Client: The target is a bacterial RNA methyltransferase, or possibly one domain of it.

Target sequence: MVYDQNLELAIDGVCNRWRGLKKKSMFGGIGYLLNGNMAFGIWQDHLVVRCGPKPYQECLEKDHTRVFDVTGRVMKGWVMVAPAGWAKTATLKAWMEIGRSFAKTLPPK

Starting minibinder: HLSFPEKLYRFLLNVNPFFLYLIFDETEEMIDNIRYGARKMAEKYGGSREFADAFVDELAKVMRKDPISKESIEEAYRKALNQ

In silico complex, binder last:
């Protein structure tokens, strides 16, 4: 098991009625795609959020966030949220809405 | 006690290049990021940059044609070891 199942359950509980969202399980994590564009996902015990370039700096200033750099390079517009930052449903949902909002701006794939 | 080739192989399996297909829109962009990461690992662990580049070159051949699998990562590893 390479990703946090409690995080998966929490995300699924928040977004179960969100339209256009498809869950894709993959080796190493889970992605949640809005019309083919990843909005948020799971990497190990961290929530991955595609916040986009405009909110990026503000998101990084929040508690329990860090850069997304799994390839050894920082991915601008993406953040990772540690367990303390997604443990409460309201805070988790706020992060998920950030990713959802950015993904809505992208062309469908 | 893992060698650098084994560390890079495990890194690529654990980072899961398949996950990266969800992040990147362009195959060449994805290859560039994987290469950057492989070279950083060579620097970090005192490993061969030539091996890192060879491994990524073999992966890139597959990525330009087909989705990467565990089997294709293993085959690229084996080919890079023989160079």
């Amino acid at each position: 098991m390479v990703y946090d199942q409690n995080l998966e359950l929490a995300i699924d509980g928040v977004c179960n009625r969100w339209r256009g969202l498809k869950k894709k399980s993959m080796f190493g994590g889970i992605g949640y795609l809005l019309n083919g564009n990843m909005a948020f996902g799971i990497w190990q015990d961290h929530l991955v959020v595609r916040c986009g370039p405009k909110p990026y700096q503000e998101c990084l200033e929040k508690d329990h966030t860090r850069v997304f750099d799994v390839t050894g390079r920082v991915m601008k517009g993406w953040v990772m949220v540690a367990p303390a930052g997604w443990a409460k449903t309201a805070t988790l949902k706020a992060w998920m809405e950030i990713g959802r909002s950015f993904a809505k701006t992208l062309p469908p794939k | 006690h893992l060698s650098f080739p084994e560390k890079l192989y495990r890194f690529l399996l654990n980072v899961n290049p398949f996950f990266l297909y969800l992040i990147f829109d362009e195959t060449e962009e994805m290859i560039d990021n994987i290469r950057y990461g492989a070279r950083k690992m060579a620097e970090k662990y005192g490993g061969s940059r030539e091996f890192a580049d060879a491994f990524v070159d073999e992966l890139a051949k597959v990525m330009r044609k087909d989705p990467i699998s565990k089997e294709s990562i293993e085959e690229a590893y084996r080919k890079a070891l023989n160079q």

Consultant: Every structure and every effect on binding here comes from computational prediction, not from measurement.

Client: The first trial puts Asn14Leu, Phe18Leu and Asn33Trp into the binder. What happens?

Consultant: Predicted binding is reduced. In the parent, Asn14 on helix 1 grazes the target's Trp43, Phe18 on helix 2 rests on its Met26, and Asn33 on helix 3 meets its Arg73. The variant has no reliable placement, and no one mutation can be blamed.

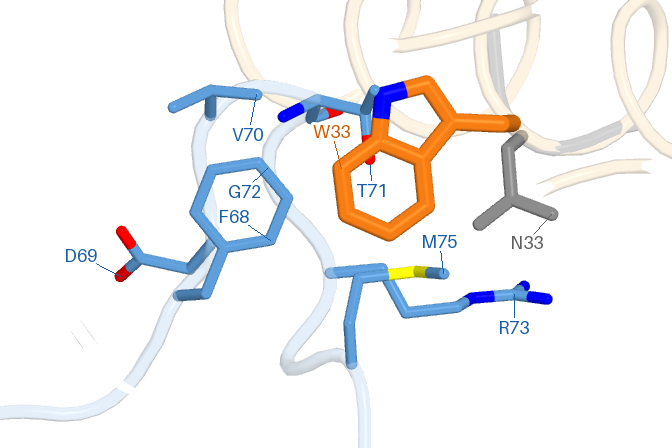
Asn33Trp overlaid on the parent's pose near target Thr71 and Arg73, with the old side chain gray, the new one orange and target residues blue. Each close-up shows one of several predicted models, with close polar atoms joined by dashes; some don't hold up in repeat predictions, and the text doesn't count them.

Client: And Asn33His alone?

Consultant: It is inferior by the score, and the docking is uncertain. A bulkier ring with no negative charge may be a poor neighbor for the target's Arg73.

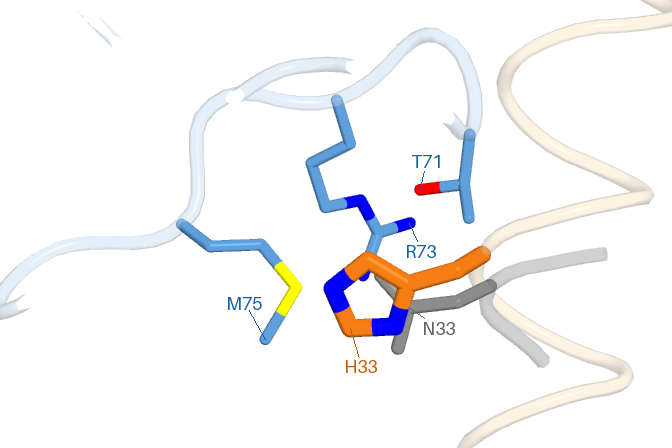
Asn33His beside target Thr71, Arg73 and Met75.

Client: What about Leu20Phe, Asn33Arg and Gly37Met?

Consultant: Together they reduce predicted binding, leaving no dependable pose. The parent's Leu20, on helix 2, touches the target's Thr71, and Gly37, on helix 3, skims that same loop. Added bulk could crowd it, and Arg33 could repel the target's Arg73.

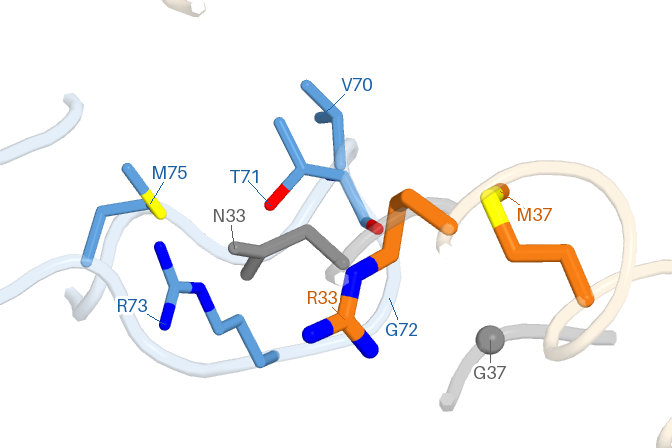
Asn33Arg and Gly37Met by the target loop from Val70 to Met75.

Client: How does Phe18Gln fare?

Consultant: Predicted binding is improved, and this becomes the parent. Gln18 keeps the contact with the target's Met26 and also reaches Phe27. Elsewhere, binder Ile23 picks up target Met75 and binder Asp32 forms a salt bridge with target Arg73, so the benefit may come from a wider resettling.

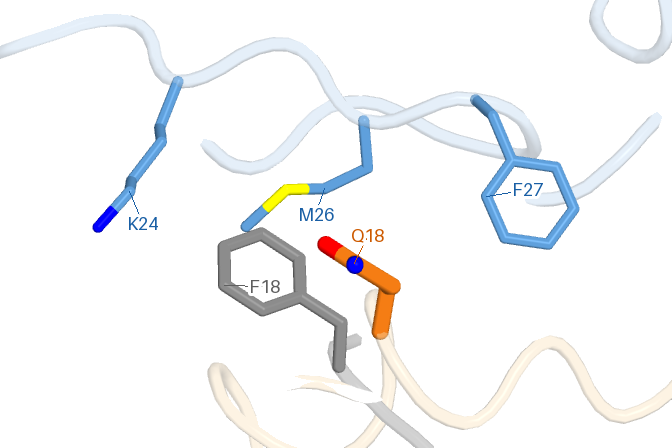
Phe18Gln with target Lys24, Met26 and Phe27.

Client: What does Phe24Pro do?

Consultant: It greatly reduces predicted binding. Phe24, in the loop after helix 2, lies against the target's Met75. Proline removes the aromatic face and constrains the backbone, either of which might explain why no convincing complex emerges.

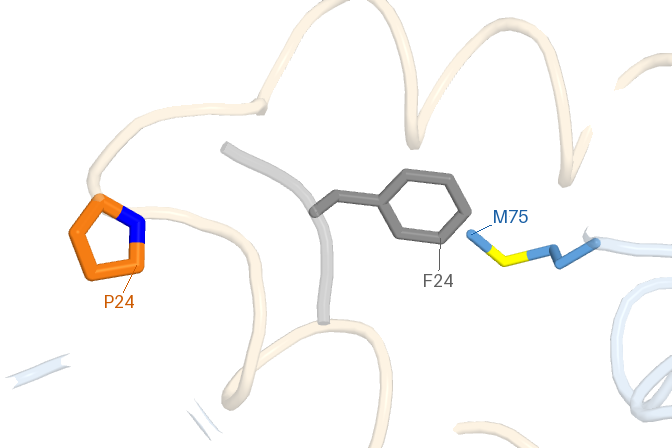
Phe24Pro overlaid on the parent's pose, next to target Met75.

Client: Next come Leu13Val, Phe24Tyr and Asn33Asp.

Consultant: The combination is superior by the score and is carried forward. Val13, on helix 1, touches the target's Phe27, where leucine had no steady partner, and Tyr24 keeps a ring on its Met75. Asp33 retains asparagine's contact with target Thr71 and takes over the Arg73 salt bridge from binder Asp32. Binder Asp25 also pairs with target Arg50. The charge pairing looks favorable, though the credit is shared.

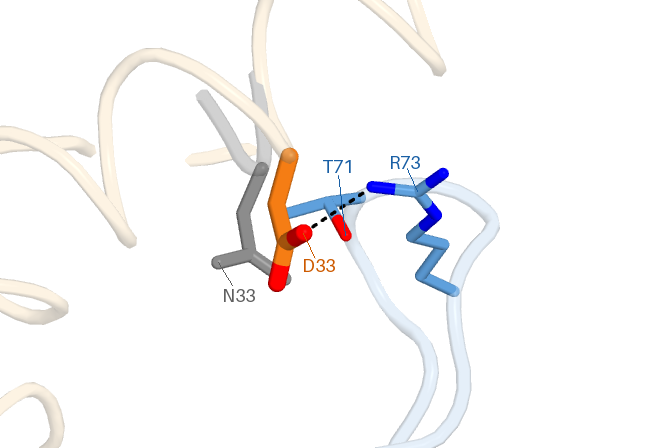
Asn33Asp with target Thr71 and Arg73.

Client: Then Asp33Leu?

Consultant: Predicted binding is sharply reduced, and the binder cannot be placed with confidence. Leucine is close to aspartate in size but cannot pair with the target's Arg73, which suggests that the carboxylate matters.

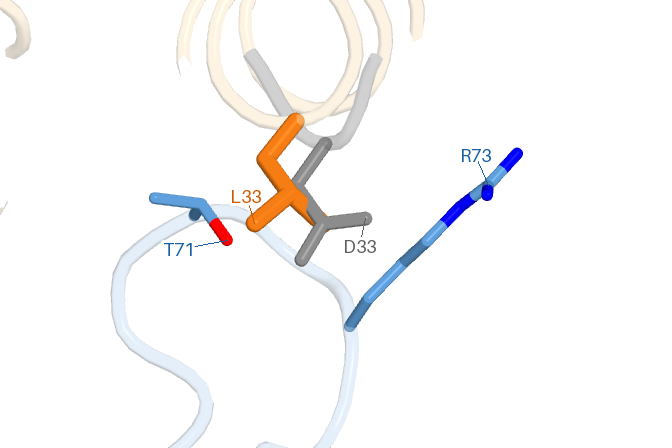
Asp33Leu facing target Thr71 and Arg73.

Client: How about Gln18Phe, Leu22Gln and Ile23Val, all on helix 2?

Consultant: That set is inferior by the score. Phe18 touches the target's Met26 and Phe27, and Val23 keeps isoleucine's partners. Gln22, however, holds only target Met26, giving up Leu33 and Met38. A polar group on that greasy patch is a plausible cause, though it isn't isolated.

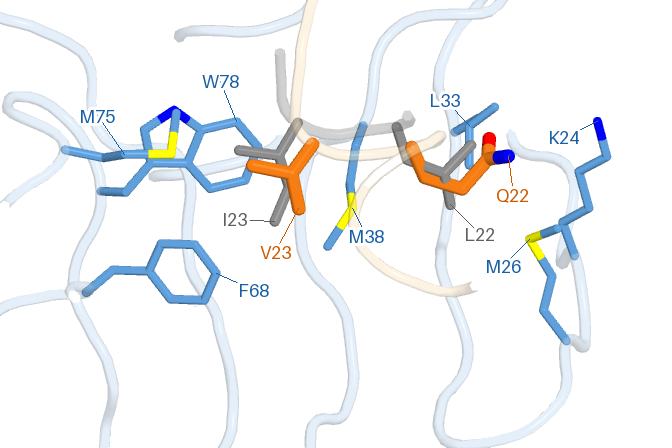
Ile23Val and Leu22Gln among target Met26, Leu33, Met38, Phe68 and Trp78.

Client: What comes of Asn16Lys?

Consultant: Predicted binding is essentially unchanged, so the parent stays. In the loop before helix 2, Asn16 hydrogen-bonds to the backbone of the target's Phe27. Lysine loses that bond but touches target Gly28 and stays against Trp43, apparently an even trade.

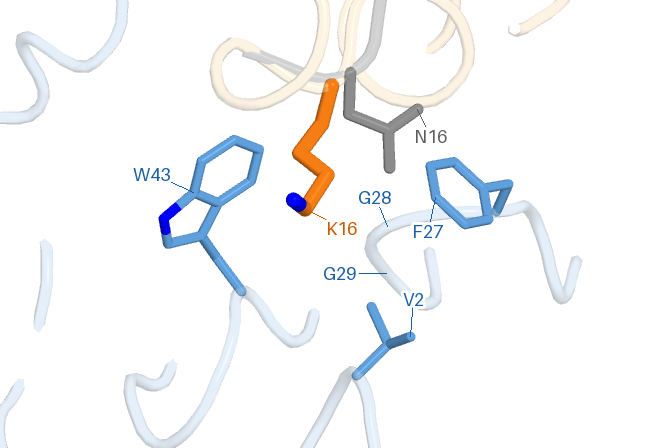
Asn16Lys near target Phe27, Gly28 and Trp43.

Client: And Phe11Trp, Ile23Val and Tyr36His together?

Consultant: They improve predicted binding, giving a new parent. Trp11, on helix 1, sits on the target's Thr71 as phenylalanine did. Val23 stays against target Phe68, Met75 and Trp78 but leaves Met38, while His36, on helix 3, keeps target Arg73 and drops Gly72. Binder Asn14 gains a hydrogen bond to target Gln44, and binder Phe19 reaches target Phe68. The fit may be better overall, but no mutation can be singled out.

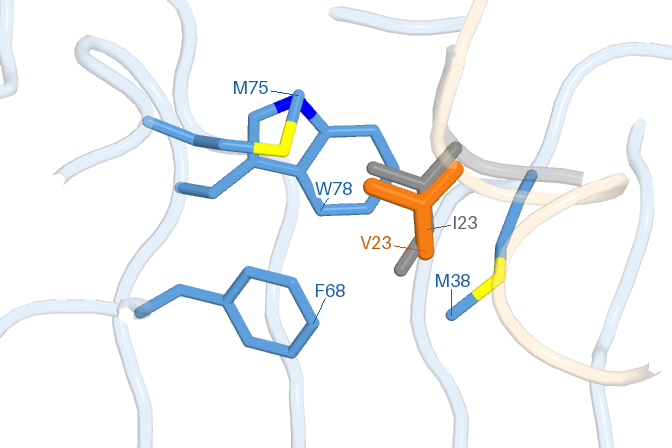
Ile23Val amid target Met38, Phe68, Met75 and Trp78.

Client: What follows from Asn14Asp, Val23Ile and Asp33Gln?

Consultant: A large reduction in predicted binding. Asp14 loses the hydrogen bond to the target's Gln44, while Ile23 has the same partners as valine. Gln33 hydrogen-bonds to target Thr71 but cannot make the Arg73 salt bridge, and binder Asp25 parts from target Arg50. These polar losses probably outweigh the new bonds.

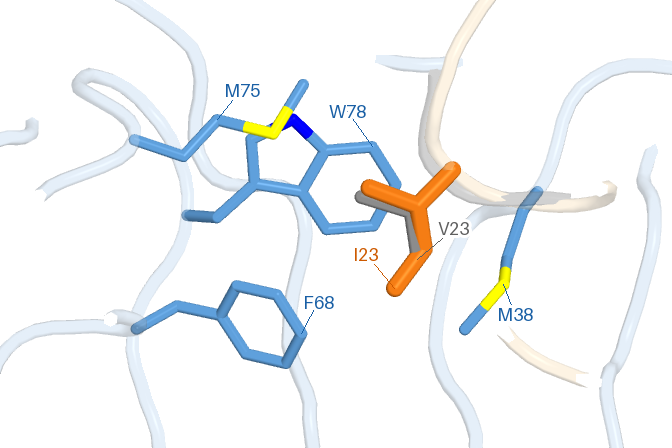
Val23Ile with target Met38, Phe68, Met75 and Trp78.

Client: Does Val15Ile make a difference?

Consultant: Predicted binding stays about the same, and valine is kept. At the end of helix 1, Val15 only brushes the target's Trp43, Val70 and Thr71. Isoleucine settles against Val70, and its backbone hydrogen-bonds to Trp43, but those contacts bring no clear benefit.

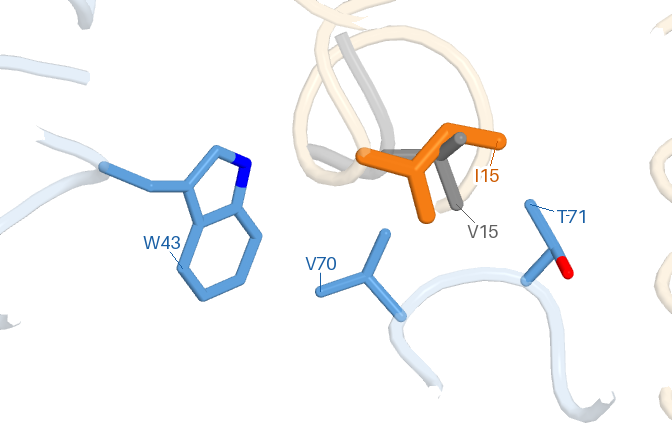
Val15Ile beside target Trp43, Val70 and Thr71.

Client: What about Gln18Phe by itself?

Consultant: It is superior by the score and becomes the parent. Gln18 by now touches only the target's Met26, whereas the ring covers Phe27 too. Binder Tyr21 moves onto target Met26 as binder Phe19 and Leu22 leave it. Since the opposite swap helped earlier, the preference here seems to depend on the surrounding residues.

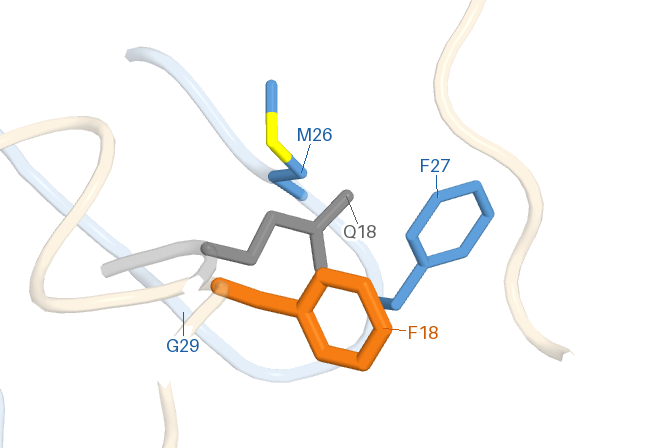
Gln18Phe with target Met26, Phe27 and Gly29.

Client: How do Leu22Val, Tyr24Gln and Asp33Arg turn out?

Consultant: Far inferior by the score, with no trustworthy pose. The parent's Leu22 rests on the target's Lys24 and Ile30, and Tyr24 on its Met75. The variant shortens the first, removes the ring of the second and puts a positive charge by target Arg73. Any of these could hurt.

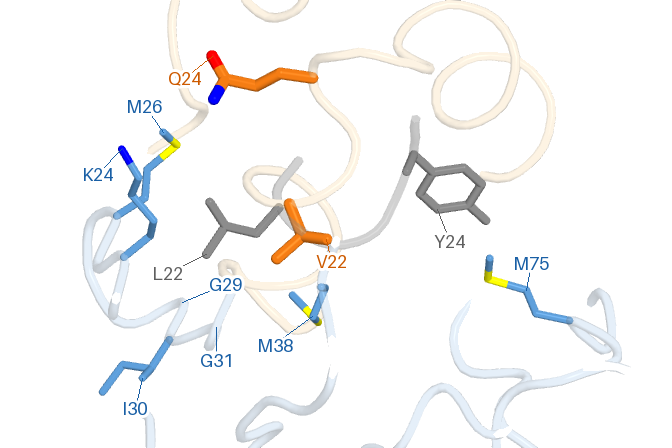
Leu22Val and Tyr24Gln overlaid on the parent's pose, near target Lys24, Ile30 and Met75.

Client: And Trp11Tyr?

Consultant: Predicted binding is greatly reduced. Tyrosine trades tryptophan's packing on the target's Thr71 for a hydrogen bond to that residue's backbone. Binder Asn14 loses target Gln44, and binder Val15 loses target Trp43 and Val70. The larger ring may help seat helix 1 in this parent.

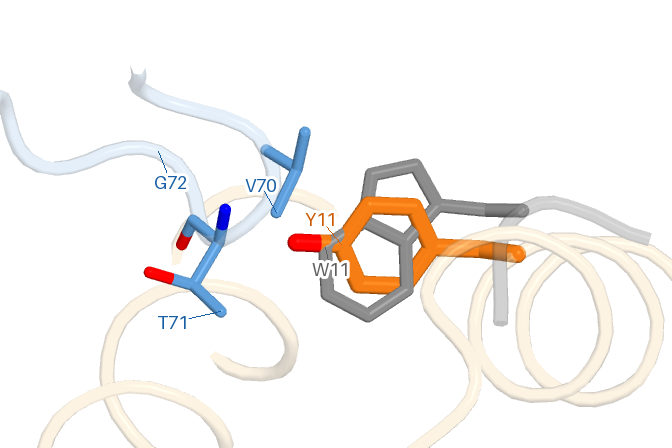
Trp11Tyr by target Val70, Thr71 and Gly72.

Client: What is the effect of Lys70Glu?

Consultant: Predicted binding is about level, and lysine remains. Either residue at this binder loop position leans on the target's Phe27, so the contact probably uses the side chain's carbon stem, with charge mattering little.

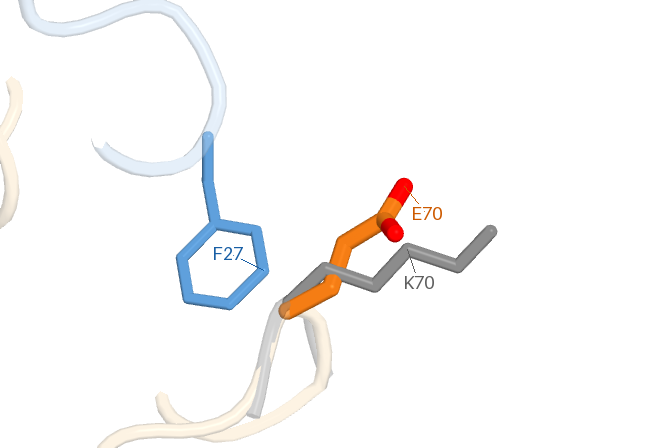
Lys70Glu next to target Phe27.

Client: Consider Phe18Ala, Phe19Tyr and Asp33His.

Consultant: Predicted binding is reduced. Ala18 keeps the target's Phe27 but loses Met26. Phe19, on helix 2, fills a largely nonpolar target pocket; tyrosine hydrogen-bonds to the backbone of Ile30 and Ile42 there but loses Gly41, Val48 and Phe68. His33 still touches target Arg73, without the salt bridge. The new hydrogen bonds apparently fail to repay the combined losses.

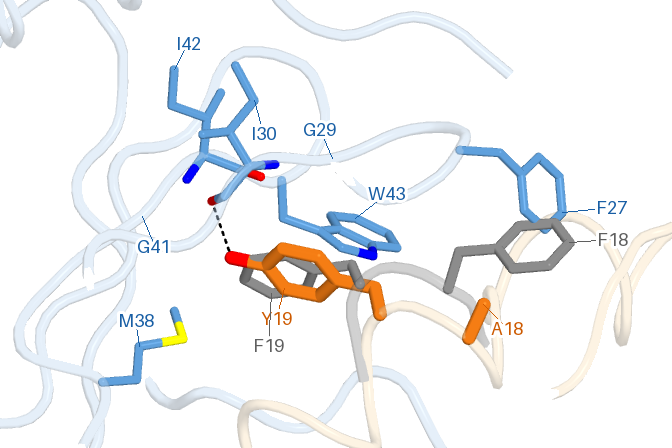
Phe19Tyr and Phe18Ala with target Phe27, Ile30, Met38, Ile42 and Trp43.

Client: What of Phe19Met, Tyr24Ile and Lys70Phe?

Consultant: They are much inferior by the score, and the binder's position becomes uncertain. Losing the rings from the target's pocket and from its Met75 seems a likely reason, although the new ring at binder position 70, by target Phe27 in the parent, could contribute.

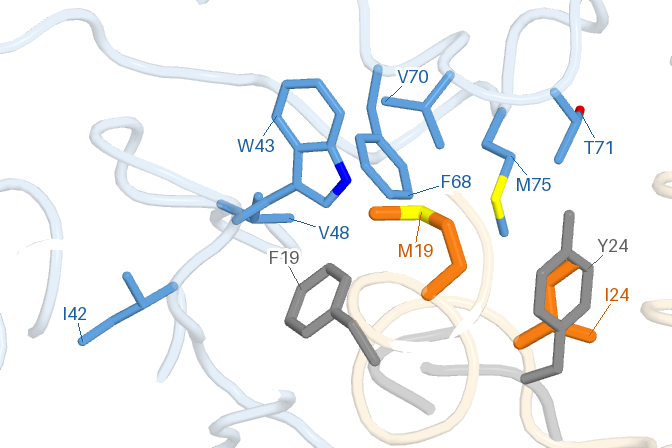
Phe19Met and Tyr24Ile overlaid on the parent's pose, near target Ile42, Val48, Phe68 and Met75.

Client: And Phe18Ile?

Consultant: It reduces predicted binding. Isoleucine touches the target's Met26 and Phe27 just as phenylalanine does, so its own contacts don't explain the drop. Binder Phe19 loses target Gly41 and Phe68, and binder Tyr21 loses target Met26, hinting that the branched side chain shifts helix 2.

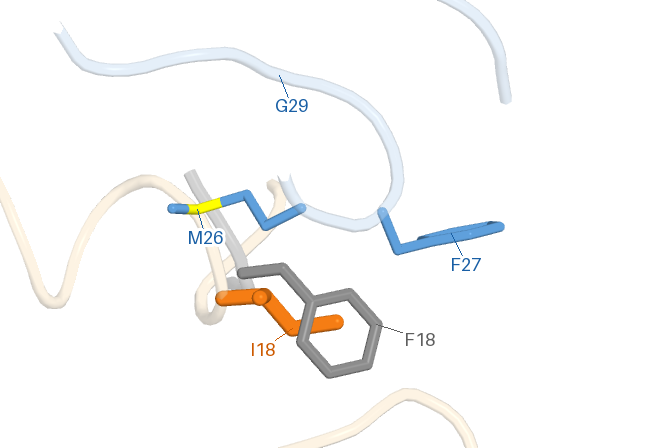
Phe18Ile beside target Met26, Phe27 and Gly29.

Client: Which design is best overall?

Consultant: The parent that regained Phe18. It differs from the start by Phe11Trp, Leu13Val, Ile23Val, Phe24Tyr, Asn33Asp and Tyr36His. Its predicted binding is greatly improved, and its interface is modelled with confidence.

Final sequence: HLSFPEKLYRWLVNVNPFFLYLVYDETEEMIDDIRHGARKMAEKYGGSREFADAFVDELAKVMRKDPISKESIEEAYRKALNQ

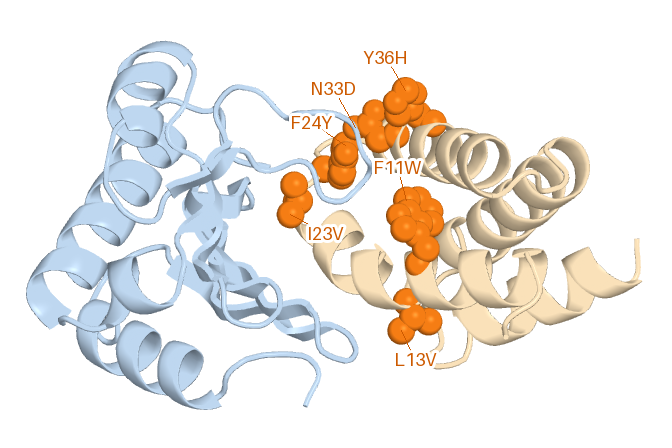
The whole final complex, with the target pale blue, the binder pale orange and side chains that differ from the start as orange spheres.

Client: So what does this target want from a binder?

Consultant: The predictions favor a nonpolar helix 2 laid across the target's strands. Binder Phe19 is central, in a pocket that includes target Ile30, Met38, Ile42, Trp43, Val48 and Phe68. Beside it, Leu20 meets target Phe68 and Val70, Leu22 meets target Ile30, and Val23 meets target Met75 and Trp78. Aromatic rings suit binder position 24, on target Met75, and position 11, where tryptophan on target Thr71 clearly beats tyrosine. At binder position 18, over target Met26 and Phe27, phenylalanine is favored in the final setting, though glutamine won earlier.

Around that core, they favor acids facing the target's basic residues: Asp33 against Arg73, and Asp25 against Arg50 and Lys109. Binder positions 15, 16 and 70 tolerate the substitutions tried.

The clearest things to avoid are leucine in place of Asp33, proline at 24, tyrosine at 11 and isoleucine at 18. Arginine at 33 and replacements for Phe19 or Leu22 also look unfavorable, but were tried only alongside other mutations. An added hydrogen bond is no assurance of better predicted binding when packing or a salt bridge is lost with it.